Mutations in an antibody Fv against a DHHA1 domain-containing protein

The target is a DHHA1 domain-containing protein from a Bacteroidales bacterium. All structures and binding effects here are computed, and none is measured.

Target: MGMALNERMTVLSELRTAYISLTKKDLTDFNHVKGDTEGFVNLPLSIKGINFSVLFIEKDNFVKLSFRSRGRFPVNEFASKYFAGGGHRNASGGESYDTLENTIKYFLKVLEENADRLKNVF

Starting Fv: VH: QVQLVQSGAEVKKPGSSVKVSCRASGGTLRAYFISWVRQAPGQGLEWMGGIYKPQGTTHYAQKFQGRVTITADASTSTAYMELSSLRSEDTAVYYCARRRDWLYDDDDGGGGGFAYWGQGTLVTVSS VL: AIRMTQSPSSVSASVGDRVTITCRASQSVSNSLAWYQQKPGKAPKLLIYSASNLQSGVPSRFSGSGSGTDFTLTISSLQPEDFATYYCQQSYKFPYTFGPGTKVDIK

Folding the sequences together gives this model.
Amino acid sequence: MGMALNERMTVLSELRTAYISLTKKDLTDFNHVKGDTEGFVNLPLSIKGINFSVLFIEKDNFVKLSFRSRGRFPVNEFASKYFAGGGHRNASGGESYDTLENTIKYFLKVLEENADRLKNVF
Amino acid sequence: QVQLVQSGAEVKKPGSSVKVSCRASGGTLRAYFISWVRQAPGQGLEWMGGIYKPQGTTHYAQKFQGRVTITADASTSTAYMELSSLRSEDTAVYYCARRRDWLYDDDDGGGGGFAYWGQGTLVTVSS
Amino acid sequence: AIRMTQSPSSVSASVGDRVTITCRASQSVSNSLAWYQQKPGKAPKLLIYSASNLQSGVPSRFSGSGSGTDFTLTISSLQPEDFATYYCQQSYKFPYTFGPGTKVDIK
């Protein structure tokens, strides 16, 4: 349901970033109705001023991350440096062997380390 | 490429502790998951636990809970495995291992297997 | 913990033979299953990840199949260098667990 997805979204306007976090229960609920949750990572990019989007999917013993960007912020470098991941400049993935809560806390910490690049994406 | 280099072989007495190091090199090492796997002579492979850097989150197999401590040094990209209260059945080769590089199209993410292994550290426990 | 079993425990085969090793998990591990080759005195070498994907640099005579609880490693034409012990390993849930191994001897 669109309202339930919006309740899973957090918008960080000052960093031009938004993220969606899905628990194992959320993943089951959305897959039952929608089938595929990978496209959810694109939804925050429709918000004016948002250039970086992250989808966190809770798995049994790790968190899968999907990254998308608009413009020049290189999500492949971000994923590689911070989340043992990789991919393309505007579309990448990663992983975290931690709880969903701790993964998000770590993401927010490293996001702040990149604040200048996020605010001034060229 | 990623290389894992372990500390040298050790001979220990029962009741003591051993600390094995694993230094990871190659590329950016800020976020990684290092596992420890042991193999007693003539036996199979046994996962002991691992540490997820950046936050130092550890995961232990229940068999080793209470005797194993896995740590990491952020400044040197080195992980450590310490096993206490050693017994003769702890005689084994101890490996550190890291999963293969994540590929963008990996649906599983976490199912990648260990592509990178240290050379192994023989720990012999004898009186 | 998810218990892994392997069959057979050992096999003697001739160069050119097709060798099949099975691995069974005590509960579903989806496709989070890897296969390793280990030679005496060496660290394990990853052959197959995610049940069926061939690791880079591994000869195409190795293949993996299965999902859920039942998995198979196949060597389509055994070579002298394939003398080794083979292990399966699940990475679906902590603690990660290995099968007991299958020793392949060249006859």

Numbering is sequential along each chain. Binder residues carry VH or VL, and the rest belong to the target.

In the starting model, VH F33, Y52, H59 and R99 gather around Y97, and VH R99 forms a salt bridge with E95. VH W102 lies across K64 and the G93–E95 strand. VH A31 meets Y82, VH P54 and Q55 meet the helix residue Y106, and CDR-L3 of VL rests against the D60–N61 loop.

1. Following VL F94S, the Fv is expected to bind less tightly than the starting design. The phenylalanine rests against N61, whereas the serine variant cannot be placed reliably. A small polar side chain probably leaves too little surface against this loop.

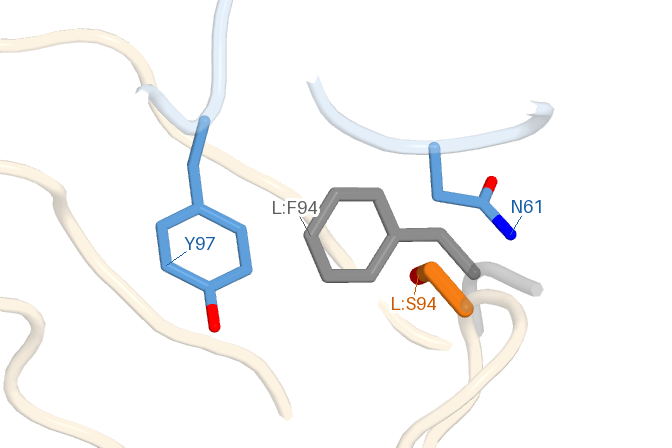
VL F94S near target N61 and Y97, with the old side chain gray, the new one orange and target residues blue, as in all close-ups. Only one of the repeated predictions is pictured each time, with dashes for its possible hydrogen bonds; the text follows the consensus of the predictions, so the two can differ.

2. With VH Y52R and VH G109K, the computed outcome is strongly negative for binding. VH Y52 in CDR-H2 lies against S96 and Y97, while VH G109 in CDR-H3 only grazes F62, E95 and Y97. No dependable pose emerges, and either long, charged replacement could be responsible.

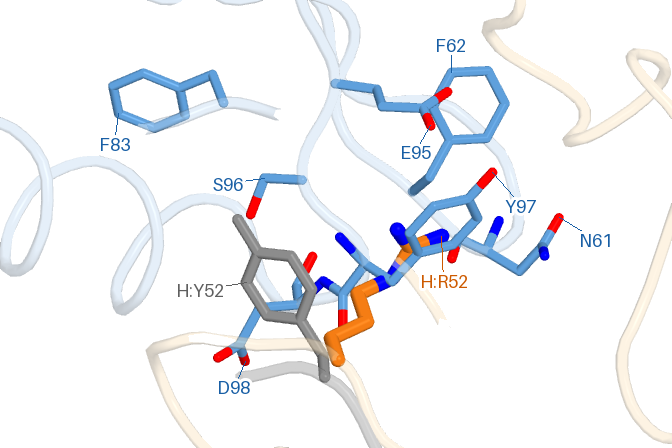
VH Y52R near target E95, S96 and Y97, overlaid on the earlier pose.

3. The complex bearing VH Y52L and VH R99W is likely much looser than with the best design so far. The pair removes a ring beside S96 and Y97 and the charge that pairs with E95. The variant's placement is uncertain, and the two effects cannot be separated.

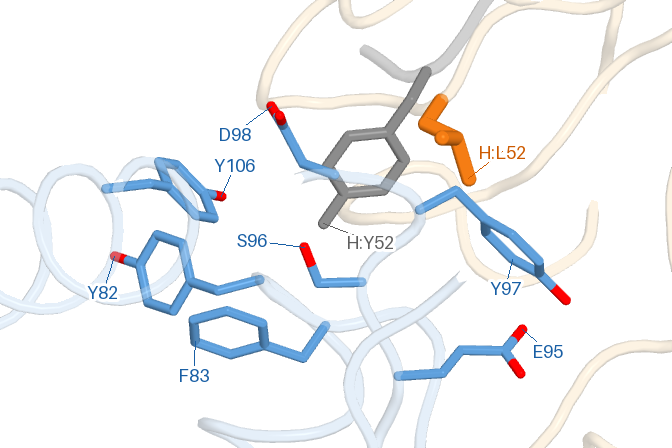
VH Y52L near target S96 and Y97, overlaid on the earlier pose.

4. Following VH R30N and VH F33A, both in CDR-H1, predicted binding weakens. VH R30 only brushes K81, but VH F33 sits against Y97. Losing that ring is the more plausible cause, though the paired change and an unresolved pose leave this open.

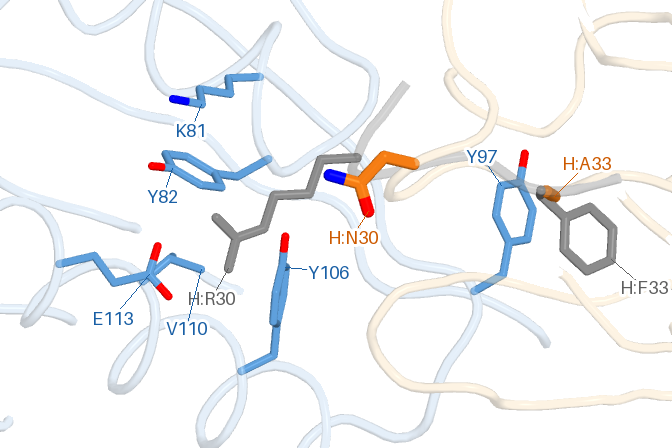
VH R30N and VH F33A near target K81, Y82 and Y97, overlaid on the earlier pose.

5. For VH G110A, the computed outcome is flat. The glycine skims F62, E95 and Y97, and the added methyl settles against F62. VH D107 trades its backbone hydrogen bond to K64 for a salt bridge, while VH T57 loses its packing against D98. Gains and losses seem to cancel, and the mutation is not kept.

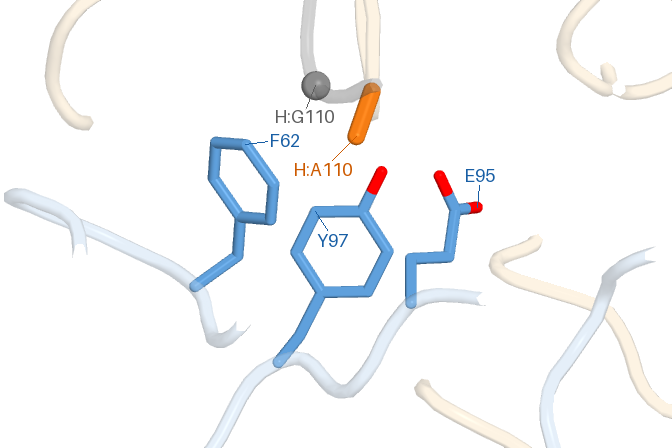
VH G110A near target F62, E95 and Y97.

6. The complex bearing VH D108W and VL Y96L is likely looser. VH D108 has only a glancing contact with F62, while VL Y96 hydrogen-bonds to N61. Leucine cannot make that side-chain bond and tryptophan may crowd the loop, but the model is too uncertain to show either effect.

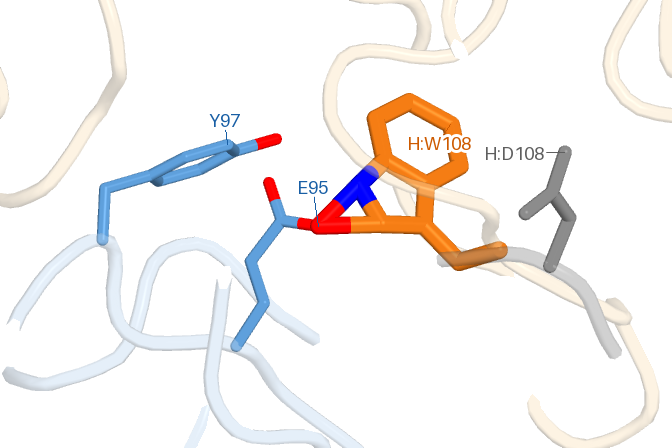
VH D108W near target E95 and Y97.

7. Following VH A31G and VH G110P, the Fv is predicted to bind less tightly. Glycine removes the methyl beside Y82, and proline restricts the CDR-H3 backbone near F62, E95 and Y97. Either could unsettle the fit, and no reliable pose is available to decide.

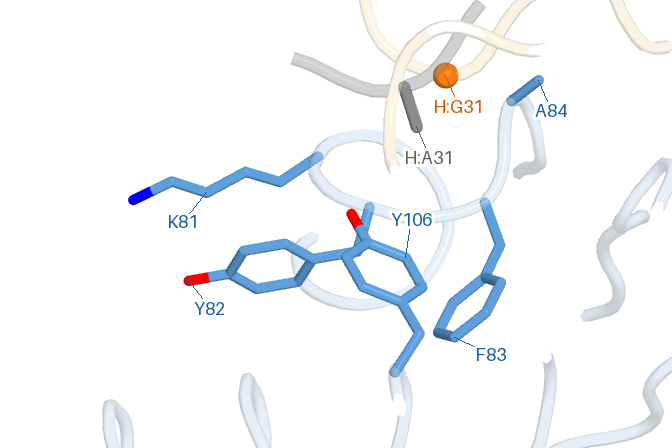
VH A31G near target K81, Y82 and F83.

8. With VH A31T and VL Y96F, the computed outcome is negative for binding. The threonine contacts K81 where alanine met Y82. Without its hydroxyl, the VL ring loses the hydrogen bond to N61 and scarcely reaches it. VL S91 gains a backbone hydrogen bond to N61, which apparently does not offset these changes.

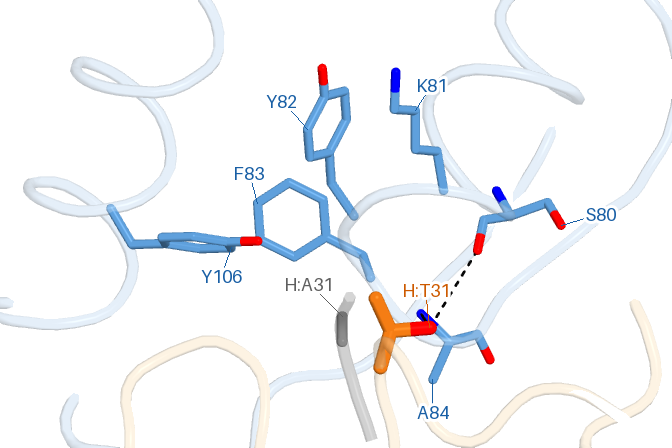
VH A31T near target K81 and Y82.

9. The complex bearing VH R99Y is likely far looser. Arginine lies along E95 and Y97 and pairs with the E95 carboxylate, while the tyrosine variant finds no settled pose. This single mutation suggests that a rigid, neutral ring suits the site poorly, as the tryptophan in candidate 3 also hints.

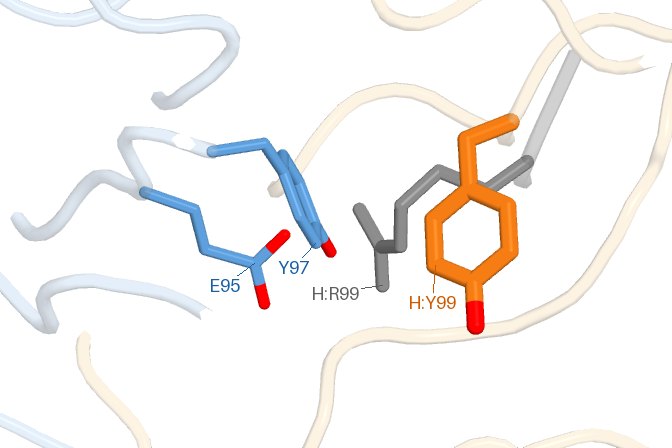
VH R99Y near target E95 and Y97.

10. Following VH Y52V and VL F94L, predicted binding falls sharply. Branched aliphatic side chains replace the rings against S96 and Y97 and against N61, and the pose becomes uncertain. Greasiness alone seems insufficient at one or both sites.

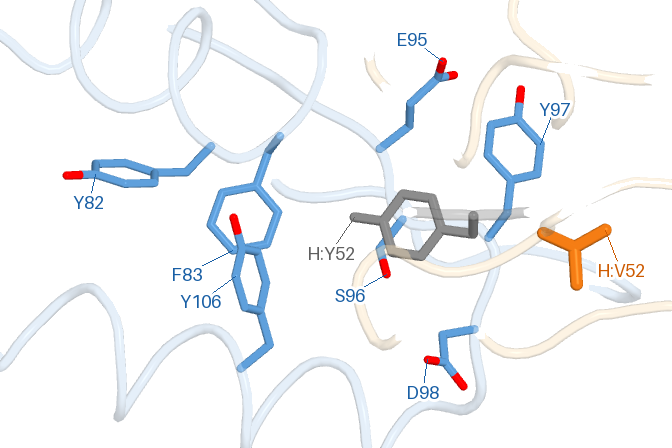
VH Y52V near target S96 and Y97, overlaid on the earlier pose.

11. For VH F33L, the computed outcome is strongly negative. The phenylalanine contacts Y97, and the leucine variant has no trustworthy placement. Together with the alanine in candidate 4, this suggests that Y97 needs a broad aromatic partner here.

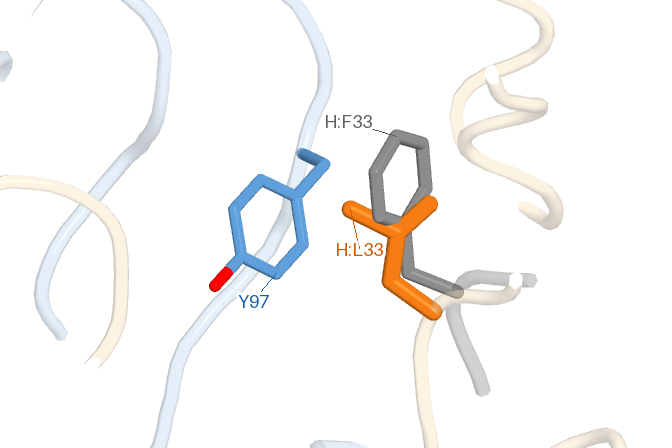
VH F33L near target Y97, overlaid on the earlier pose.

12. The complex bearing VH R99K and VH D108S is likely about as tight as with the best design so far. Lysine gives up the E95 salt bridge but lies against Y97 and hydrogen-bonds to it. Serine makes no lasting contact where aspartate skimmed F62, and VH D107 loses its backbone bond to K64. The salt bridge thus seems dispensable if VH position 99 stays slender and positive. Neither mutation is kept.

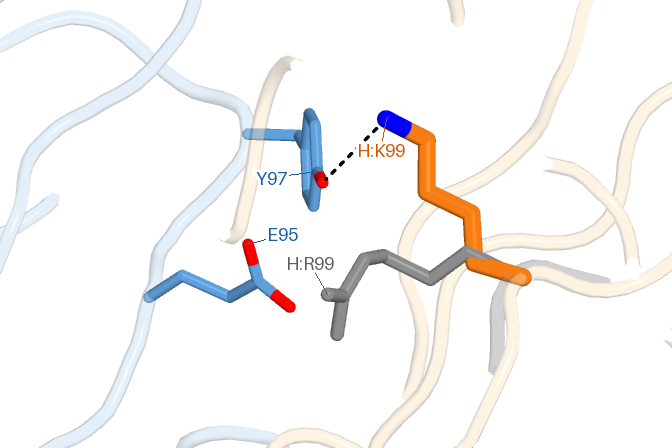
VH R99K near target E95 and Y97.

13. Following VH Q55M and VH W102Y, the Fv is predicted to bind much more tightly. Where glutamine met only Y106, methionine also reaches D98, N102 and T103, plausibly because a flexible nonpolar chain fits along the helix. Tyrosine keeps the tryptophan's contacts with K64, G93 and G94 but releases G85 and E95. Backbone hydrogen bonds appear from VH G110 to Y97 and from VL S91 to N61, while that from VH D107 to K64 disappears. Neither mutation can be credited alone, and both carry forward into the new best design so far.

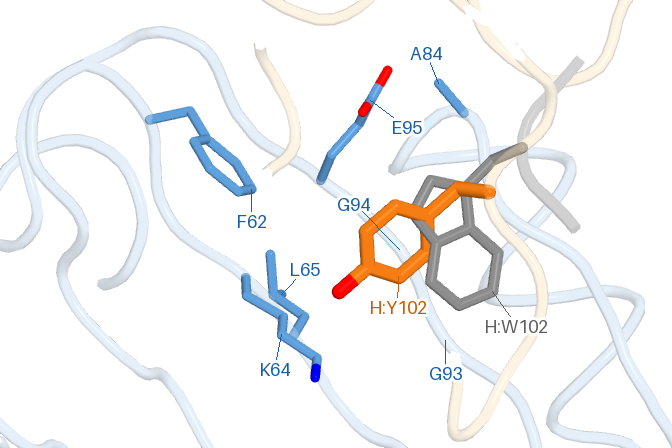
VH W102Y near target K64, G93, G94 and E95.

14. With VH Y52F added, the computed outcome is positive for binding. In the best design so far, this tyrosine touches E95, S96 and Y97 and hydrogen-bonds to the E95 backbone. Phenylalanine keeps only the S96 and Y97 contacts. VH Y102 now hydrogen-bonds to E95 and touches G86, and VH A31 bonds to K81 backbone to backbone. VH M55 leaves T103, and VH Y104 leaves A91 and S92. Dropping the hydroxyl may let the loops reseat while preserving the ring that arginine, leucine and valine lack. The mutation is kept.

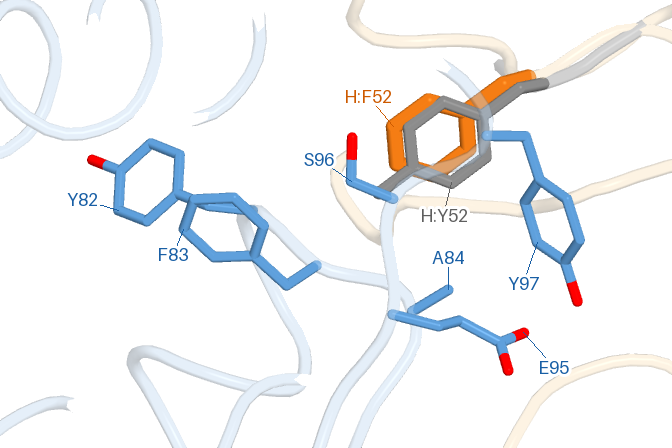
VH Y52F near target E95, S96 and Y97.

The best design overall carries VH Y52F, Q55M and W102Y, and is predicted to bind far more tightly than the start.

Final Fv: VH: QVQLVQSGAEVKKPGSSVKVSCRASGGTLRAYFISWVRQAPGQGLEWMGGIFKPMGTTHYAQKFQGRVTITADASTSTAYMELSSLRSEDTAVYYCARRRDYLYDDDDGGGGGFAYWGQGTLVTVSS VL: AIRMTQSPSSVSASVGDRVTITCRASQSVSNSLAWYQQKPGKAPKLLIYSASNLQSGVPSRFSGSGSGTDFTLTISSLQPEDFATYYCQQSYKFPYTFGPGTKVDIK

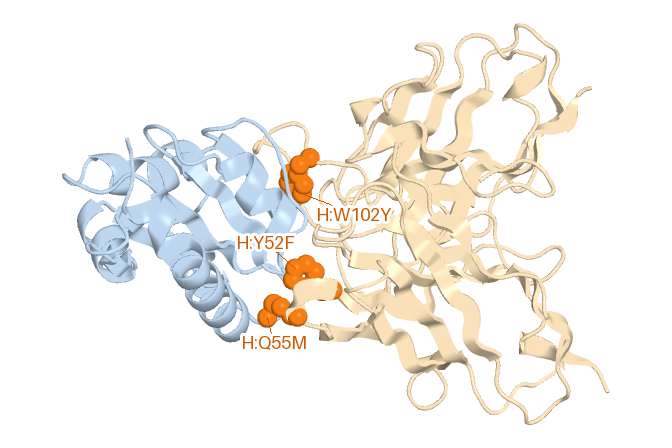
The final complex, with the target pale blue, the binder pale orange and side chains that differ from the start as orange spheres.

The predictions favor an interface centered on target E95–D98. Y97 is best served by aromatic rings at VH positions 33 and 52, preferably phenylalanine at both, with arginine or lysine at VH 99. Methionine at VH 55, against N102 and Y106, is favored together with tyrosine at VH 102, over G93 and G94. Near N61, the predictions support retaining VL F94 and, less certainly, VL Y96.

The final model also has hydrogen bonds from VH R30 and A31 to S80, VH T57 to D98 and VH H59 to the Y97 backbone, plus salt bridges from VH D105 to K64 and R68. No candidate isolates their value.

The clearest changes to avoid are leucine at VH 33, tyrosine at VH 99 and serine at VL 94. Nonaromatic residues at VH 52 and replacements for VH A31 also look unfavorable, though that evidence comes only from paired mutations.